# Redesigning a nanobody against a bacterial isomerase

The starting design is a 116-residue nanobody that sits against two helical stretches and the nearby loops of its target, 5-carboxymethyl-2-hydroxymuconate isomerase from an Actinomycetes bacterium. All structures and binding outcomes here are computed, and none is measured.

Target sequence: MPHLTLEYTTNLVDFDVASALRRINQTVIDSGLFDEGDVKSRAVPLKEFLVGIKSEGRTFLHLTVAMSARGQGPESDMAKALGEVLVEALGSRRSYCTQACVEIVHVNTSTYVKRVLDRANV

Starting nanobody: EVQLVESGGGLVQAGGSLRLSCAASGSIDNVFVMGWYRQAPGKQRVVVASIFRGGGIYYSNSVKGRFTISRDNAKNTVYLQMNSLKPEDTAVYYCWLFKIGVGRYWGQGTQVTVSS

The predicted pose of the binder on its target:
Amino acid sequence: MPHLTLEYTTNLVDFDVASALRRINQTVIDSGLFDEGDVKSRAVPLKEFLVGIKSEGRTFLHLTVAMSARGQGPESDMAKALGEVLVEALGSRRSYCTQACVEIVHVNTSTYVKRVLDRANV
Amino acid sequence: EVQLVESGGGLVQAGGSLRLSCAASGSIDNVFVMGWYRQAPGKQRVVVASIFRGGGIYYSNSVKGRFTISRDNAKNTVYLQMNSLKPEDTAVYYCWLFKIGVGRYWGQGTQVTVSS
């Protein structure tokens, strides 16, 4: 871990998801809190979504970071930095009001398992 | 465009103390995190301590309780107070910072040698 999930509404025009994931991962790596190879992200397009009770002109992103605890200070600062990264990834040509949200959740490490399987020698 | 200059390294006996300094100059807007990595002979560069723009501090387990990171924002300088030094703390210590949207910058490193 950490495990990152970027949920985004499909009405985002010209949103480069692959680039966003790279920039998100780079920020988490460059925090110095985690090893580069442990940072895993994924994107989930949201076809069915609603912001409030009005369907027009609204979009959002939600980035969840599931991680072991690093202390409230570093975590708060990382969440703020990732919010800035989401804004940068959205660019300047936005047609809709967009909410970019970041949340950190803690993983119970006593119930988390990672197995690393090396490439087979063949 | 960002320059990092470390100082304060040297030779010290086990149980002793050193204070490292790292002055940042140039384009230092949007600095998210500053800190220290170290590289022991024959090993990879690993994190020692980090201080975040909002004041959050992180220590690796190997130095927790012995090392203290601090920052002087007026001088754009980060410090590493290293107490209770052990021979396994012997390494080149690199100052480092990260600017969101730009990348990482490294200092040239300062040698710390802890003799038994």
């Amino acid at each position: 871990m950490p495990h990152l999930t970027l949920e985004y509404t499909t009405n985002l025009v010209d949103f480069d998801v692959a680039s966003a994931l790279r920039r998100i991962n780079q920020t988490v790596i460059d925090s110095g809190l985690f090893d580069e190879g442990d940072v895993k992200s994924r994107a989930v397009p949201l076809k069915e979504f609603l912001v409030g009770i009005k369907s027009e002109g609204r979009t959002f992103l939600h980035l969840t970071v599931a991680m072991s605890a690093r202390g409230q200070g570093p975590e708060s600062d990382m969440a703020k930095a990732l919010g800035e990264v989401l804004v940068e990834a959205l660019g300047s040509r936005r047609s809709y009001c967009t909410q970019a949200c970041v949340e950190i959740v803690h993983v119970n490490t006593s119930t988390y398992v990672k197995r690393v399987l090396d490439r087979a020698n063949v | 465009e960002v320059q990092l200059v470390e100082s304060g390294g040297g030779l010290v006996q086990a149980g002793g103390s050193l204070r490292l300094s790292c002055a940042a100059s140039g384009s230092i807007d949007n600095v998210f995190v500053m800190g220290w990595y170290r590289q022991a002979p024959g090993k990879q560069r690993v994190v020692v301590a980090s201080i975040f723009r909002g004041g959050g501090i992180y220590y690796s387990n190997s130095v927790k309780g012995r090392f203290t990171i601090s920052r002087d924002n007026a001088k754009n300088t980060v410090y590493l107070q290293m107490n209770s030094l052990k021979p396994e703390d012997t390494a080149v210590y690199y100052c480092w910072l990260f600017k969101i949207g730009v990348g990482r910058y490294w200092g040239q490193g300062t040698q710390v040698t802890v003799s038994s």

Numbering runs sequentially along each chain, without an antibody scheme.

All three binding loops take part. In CDR1, F32 lies between the helices, touching target S31, D77, M78 and A81. In CDR2, F52 rests on target S31, L33, P74 and D77, and Y58 on target L33 and R70. Binder R53 forms a salt bridge with target E84, while the backbone of binder G56 hydrogen-bonds to target D77. In CDR3, W96, F98 and R104 gather around target D30, and I100 leans on target A81.

## Design 1: G56->S

G56->S outperforms the starting design in silico and is carried forward. Glycine offers only its backbone hydrogen bond to target D77. Serine keeps that, adds hydrogen bonds to D77 and the backbone of target G73, and nestles against G73 and P74. A small hydroxyl side chain seems well suited to polar partners this close.

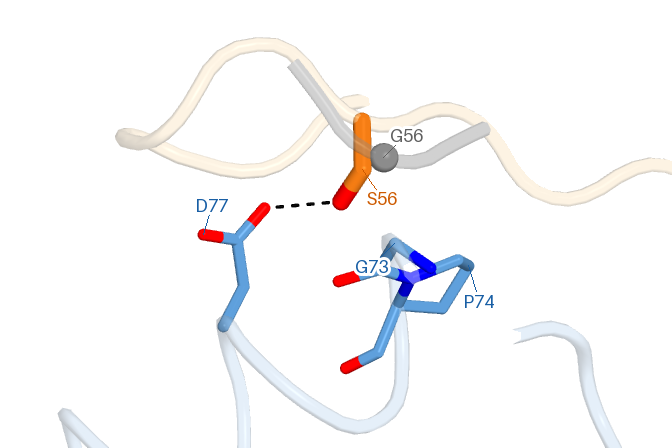
G56->S, with the old residue in gray, the new one in orange and target G73, P74 and D77 in blue. Here and below, any dashes link polar atoms that lie close in one sampled model; some don't hold up in repeat predictions, and the text doesn't count them.

## Design 2: F32->W + G101->S

F32->W + G101->S runs about level with the best design so far, and neither change is kept. Tryptophan retains phenylalanine's contacts and extends to target T27. Serine hydrogen-bonds to target E88, which glycine only grazes, and binder S50 gains a bond to the backbone of target S31. The added contacts leave the flat result unexplained.

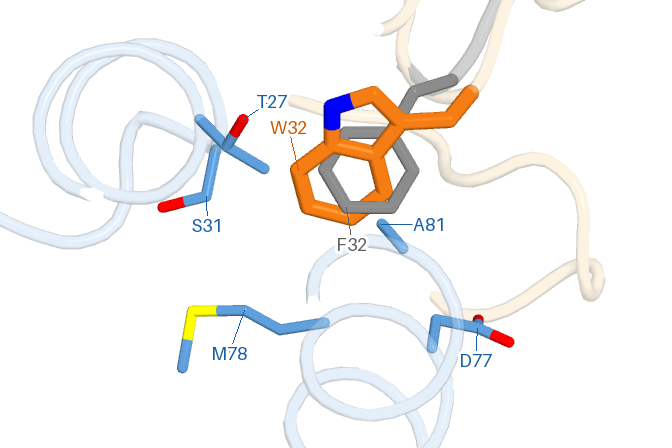
F32->W beside target T27, S31, D77, M78 and A81.

## Design 3: G55->I + S56->R

With G55->I + S56->R, the design underperforms by a wide margin in silico and is dropped. Beforehand, binder G55 skims target D77, and S56 bonds to target G73 and D77. The variant has no reliable predicted placement, so its contacts are unknown. Large side chains may crowd this close approach, though either change could be responsible.

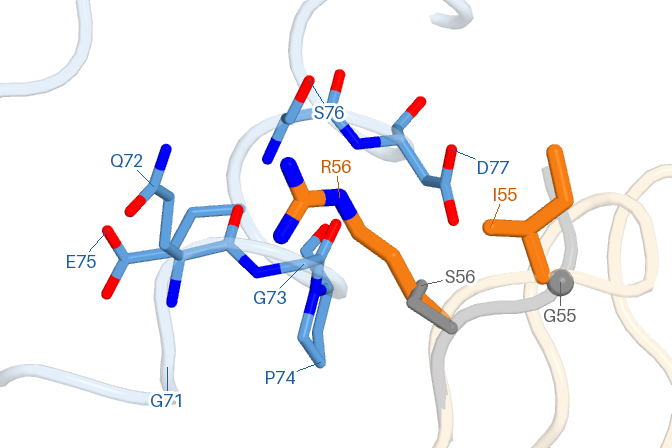
G55->I + S56->R laid onto the earlier design's pose, with target G71 through D77.

## Design 4: S50->A

In silico, S50->A outperforms the best design so far and takes its place. Serine only brushes target S31 and G32, and alanine has no lasting contact, but binder V33 now settles against target S31. Removing a hydroxyl with no partner on the target may let the neighbouring surface fit more closely.

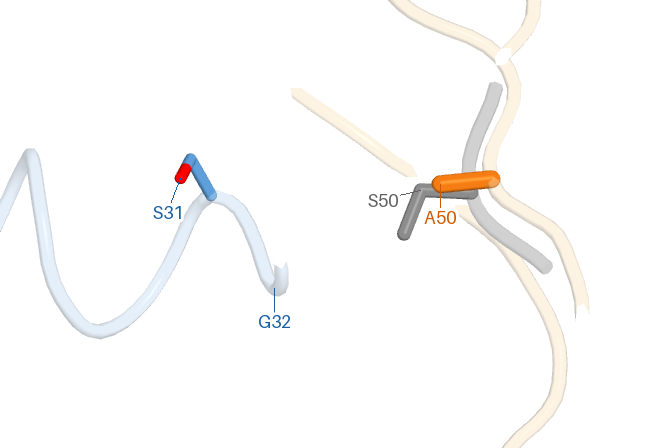
S50->A near target S31 and G32.

## Design 5: R53->G

R53->G underperforms heavily in silico, so arginine stays. The salt bridge to target E84 disappears, leaving a glycine that hardly reaches target D77. The losses spread: binder F32 lets go of target D77, S56 loses its backbone bond there, and binder F98 leaves target T27. The charge pair probably helps seat the whole nanobody.

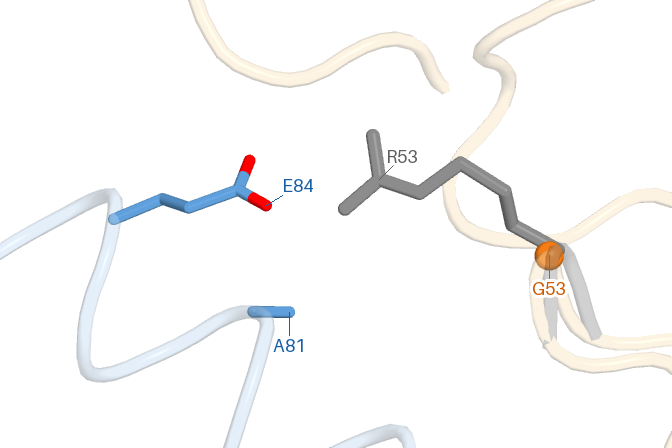
R53->G with target A81 and E84.

## Design 6: R104->K

The swap R104->K outperforms the best design so far in silico and is adopted. Both side chains lie against target D30 and form a salt bridge with it, as suits a positive charge facing an aspartate. The contacts do not reveal why lysine comes out ahead.

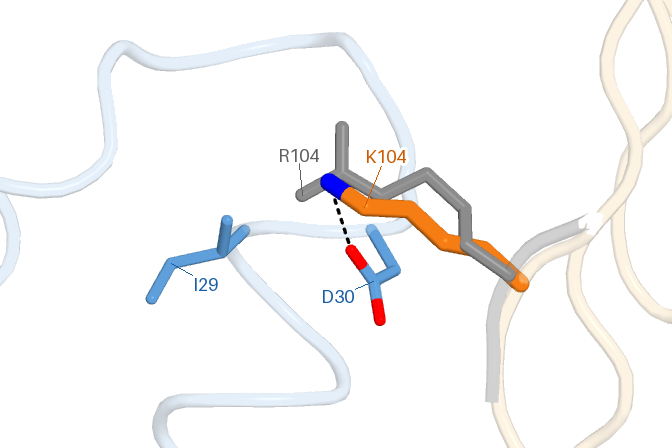
R104->K next to target I29 and D30.

## Design 7: S56->Y + K104->L

Together, S56->Y + K104->L greatly underperform in silico, and both are discarded. No dependable binding arrangement emerges. Tyrosine may be too large for serine's spot against target G73, P74 and D77, while uncharged leucine cannot replace lysine's salt bridge to target D30. This design alone cannot separate those effects.

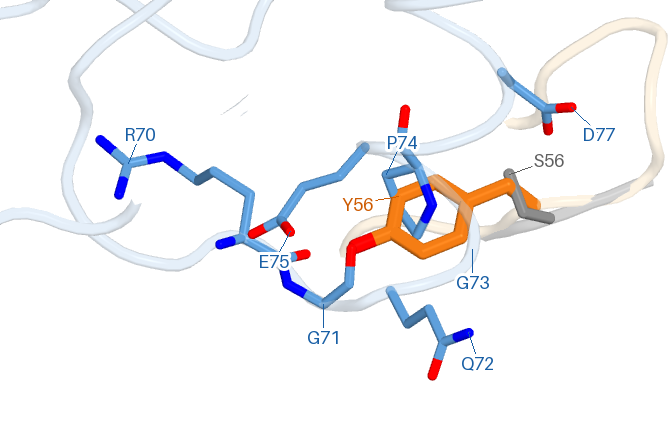
S56->Y laid onto the earlier design's pose, among target residues including R70, G73, P74 and D77.

## Design 8: G54->S + W96->Q

G54->S + W96->Q outperforms in silico and becomes the best design so far. Where glycine scarcely meets target D77, S54 hydrogen-bonds to it through both backbone and side chain. Q96 trades tryptophan's packing against target S31 and G32 for a bond to the backbone of target D30.

Elsewhere, binder F32 reaches target T27 and binder I100 reaches target E84, while binder V33 leaves target S31 and binder S56 loses its backbone bond to D77. The new polar contacts plausibly outweigh the losses, but neither change can claim the credit alone.

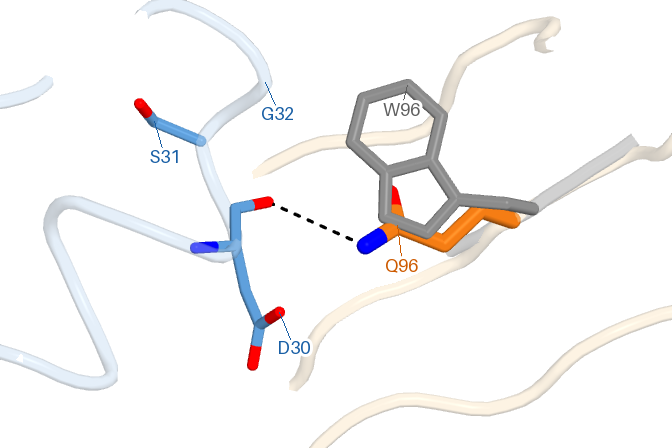
W96->Q alongside target D30, S31 and G32.

## Design 9: F32->N + Y58->W

The pair F32->N + Y58->W underperforms severely in silico and is set aside. The variant cannot be placed with confidence. Small, polar asparagine is probably a poor substitute for a ring spanning target T27, S31, D77, M78 and A81. Tryptophan might also fit badly where tyrosine meets target L33 and R70.

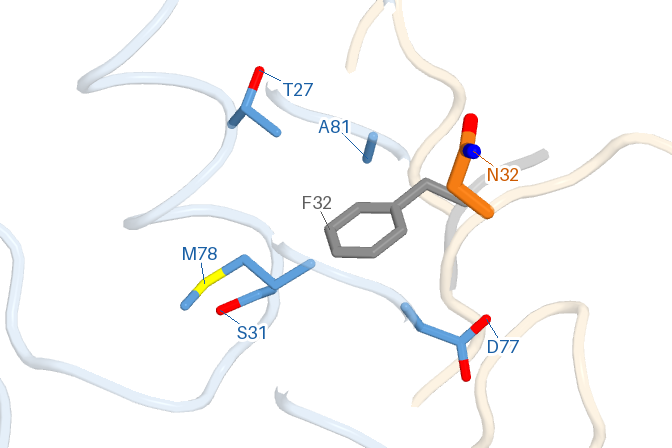
F32->N laid onto the earlier design's pose, with target T27, S31, D77, M78 and A81.

## Design 10: R53->S + Q96->W

R53->S + Q96->W underperforms the best design so far by a long way in silico, and neither change survives. Tryptophan covers target D30, S31 and G32 in place of glutamine's hydrogen bond, while serine gives up the salt bridge to target E84 and finds no stable partner. Binder F32 also leaves target T27, S54 loses its backbone bond to target D77, and S56 its bond to target G73. These scattered losses resemble those of R53->G, making the missing arginine the likelier cause.

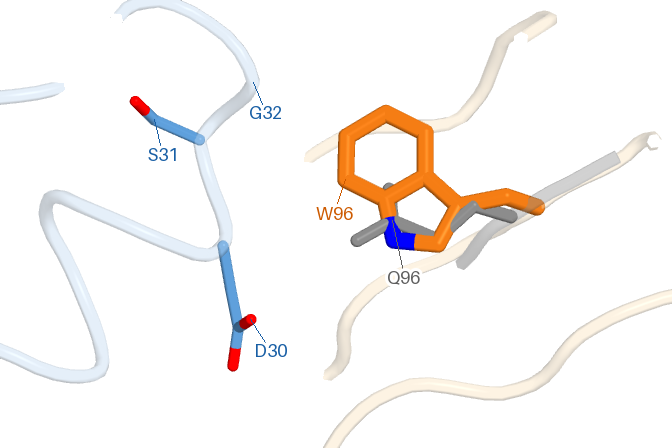
Q96->W facing target D30, S31 and G32.

## Design 11: R53->K + F98->L

A design with R53->K + F98->L underperforms sharply in silico and is not kept. Its position on the target is uncertain. Lysine preserves the charge but may not reach target E84 as arginine does, and leucine lacks the flat ring that covers target Q26, T27 and D30. Either change, or both, could be at fault.

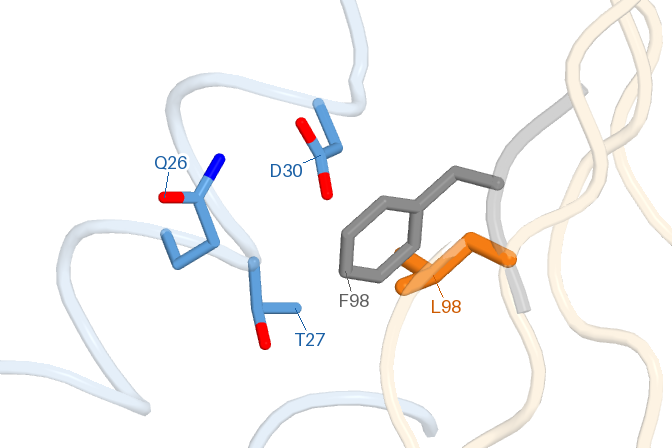
F98->L with target Q26, T27 and D30.

## Design 12: F32->L

F32->L roughly matches the best design so far in silico, and phenylalanine remains. Leucine holds on to target D77 and A81 but gives up T27, S31 and M78. Binder V33 regains target S31, and binder I100 slips off target E84. Since leucine and tryptophan are both tolerated, hydrophobic character may matter more here than exact shape.

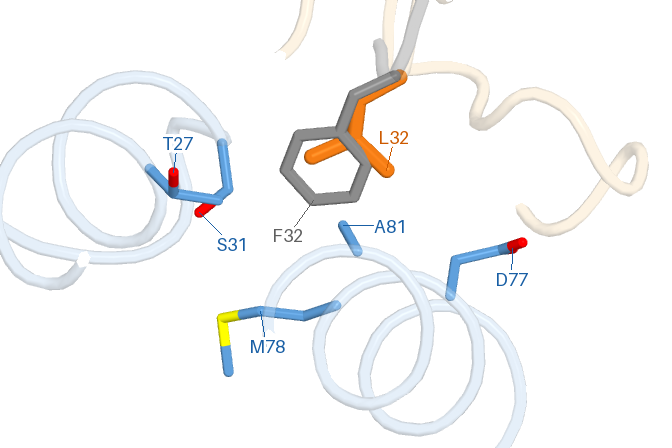
F32->L amid target T27, S31, D77, M78 and A81.

## Design 13: A50->S + K99->Q

Combining A50->S + K99->Q outperforms the best design so far in silico, and both changes carry forward. Alanine just grazes target S31, whereas the restored serine hydrogen-bonds to its backbone. Binder position 99 makes no persistent target contact with either side chain.

Serine lacks this bond when it loses to alanine in design 4, so its value may depend on its surroundings, which now include binder Q96. The gain could also come indirectly from removing the charge at position 99.

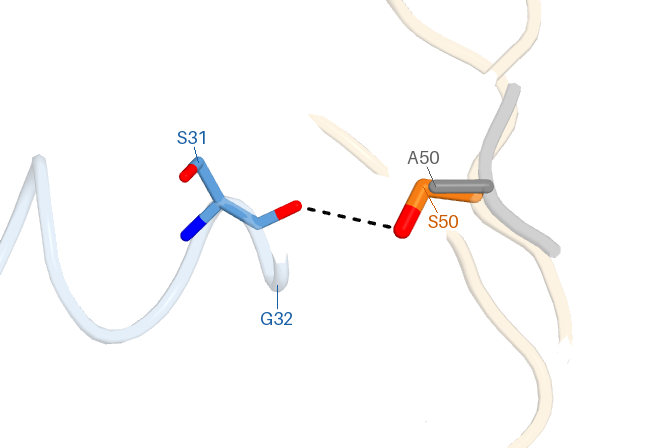
A50->S beside target S31 and G32.

## Design 14: F52->R

On its own, F52->R underperforms drastically in silico and is rejected. Phenylalanine fills a patch formed by target S31, L33, P74 and D77, and with arginine no convincing complex is predicted. Although D77 offers an opposite charge, the leucine and proline surfaces apparently call for a nonpolar partner.

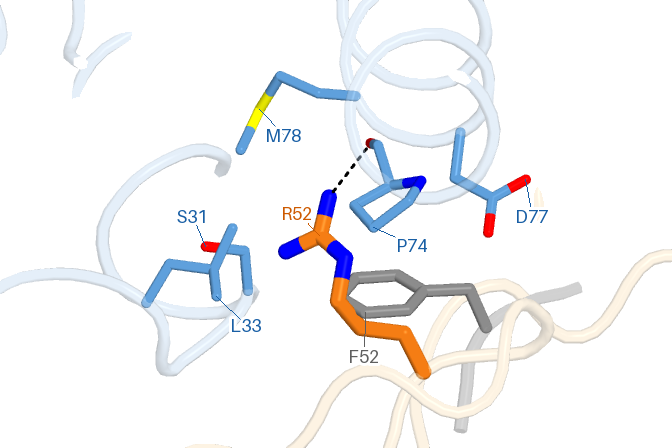
F52->R with target S31, L33, P74, D77 and M78.

## Design 15: I100->L + G101->F

I100->L + G101->F performs about the same in silico, leaving the best design so far unchanged. Leucine touches target A81 and E84 just as isoleucine does. Phenylalanine spreads over target E84, V85 and E88, where glycine makes only a glancing contact with E88. As in design 2, extra contact from binder position 101 brings no evident benefit.

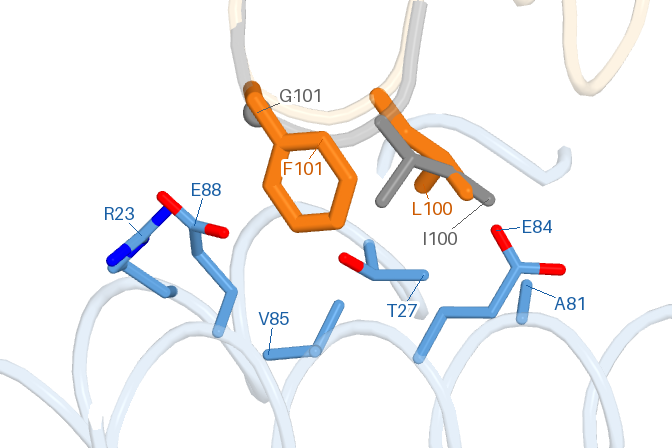
I100->L + G101->F near target residues including A81, E84, V85 and E88.

## Design 16: S56->Y

Made alone, S56->Y strongly underperforms in silico, so serine is retained. Serine's hydrogen bonds to target G73 and D77 and its fit against P74 give way to a complex with no trustworthy arrangement. Tyrosine could therefore account for the result of design 7, leaving the effect of K104->L unknown. With arginine also faring poorly here in a paired change, limited space is the likely explanation.

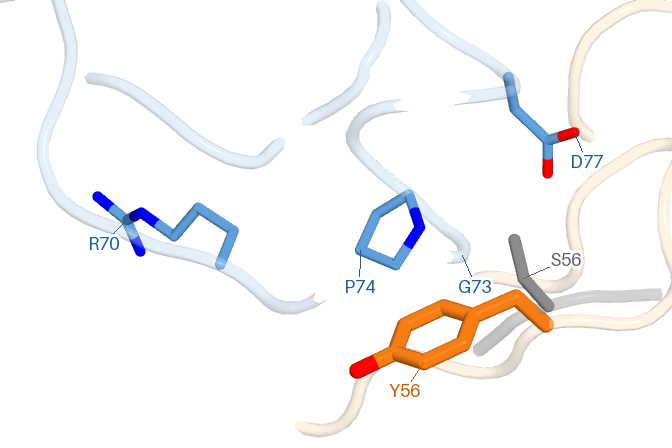
S56->Y with target R70, G73, P74 and D77.

## Design 17: S50->G + Q96->F

S50->G + Q96->F underperforms the best design so far in silico and is not adopted. Glycine loses serine's bond to the backbone of target S31. Binder Q96 by now only brushes target D30, and phenylalanine does no more, while binder F98 loses touch with target Q26. The missing hydrogen bond is a plausible cause, though it is not isolated.

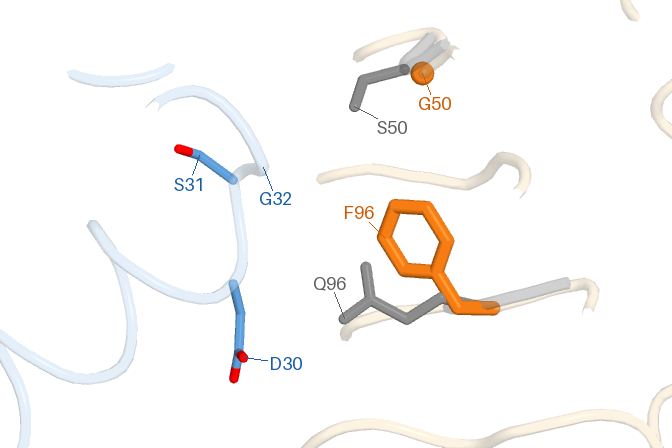
S50->G + Q96->F near target D30, S31 and G32.

## The final design

Design 13 is the best overall. It far outperforms the start in silico, and its interface is predicted with confidence. It carries G54->S + G56->S + W96->Q + K99->Q + R104->K, with position 50 back at its original serine.

Final sequence: EVQLVESGGGLVQAGGSLRLSCAASGSIDNVFVMGWYRQAPGKQRVVVASIFRSGSIYYSNSVKGRFTISRDNAKNTVYLQMNSLKPEDTAVYYCQLFQIGVGKYWGQGTQVTVSS

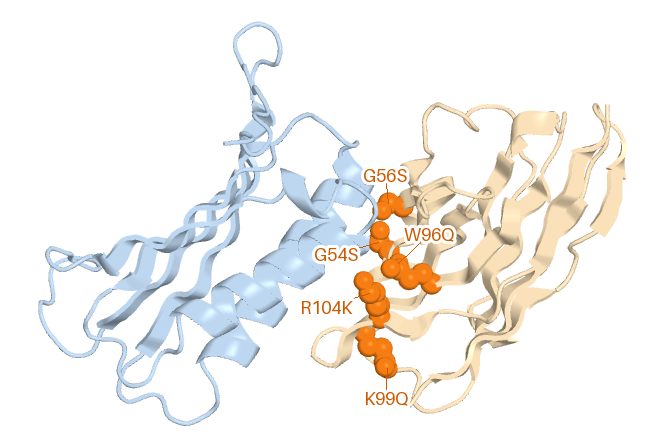
The final complex, with the target in pale blue, the binder in pale orange and side chains that differ from the start as orange spheres.

## What this target wants from a binder

The predictions favor a hydrophobic centre. Binder F52 covers the patch around target L33 and P74, and binder position 32 lies between the helices, where phenylalanine, leucine and tryptophan all appear workable. Binder Y58, F98 and I100 extend the packing, though none is changed in isolation.

Around that centre, they favor small hydrogen-bonding side chains in CDR2. Binder S56, which engages target G73 and D77, has the clearest support. Binder S54 bonds to target D77 and binder S50 to the backbone of target S31, but their gains are shared with glutamines at 96 and 99, respectively, and alanine does better at 50 in an earlier setting.

They also favor positive charges opposite the target's acids: arginine at binder position 53 for target E84, and lysine over arginine at 104 for target D30.

The changes to avoid, by these predictions, are bulk at binder position 56, arginine at 52 and the loss of R53. Paired changes also cast doubt on a small polar residue at 32, and suggest little to gain by reaching from 101 toward target E88.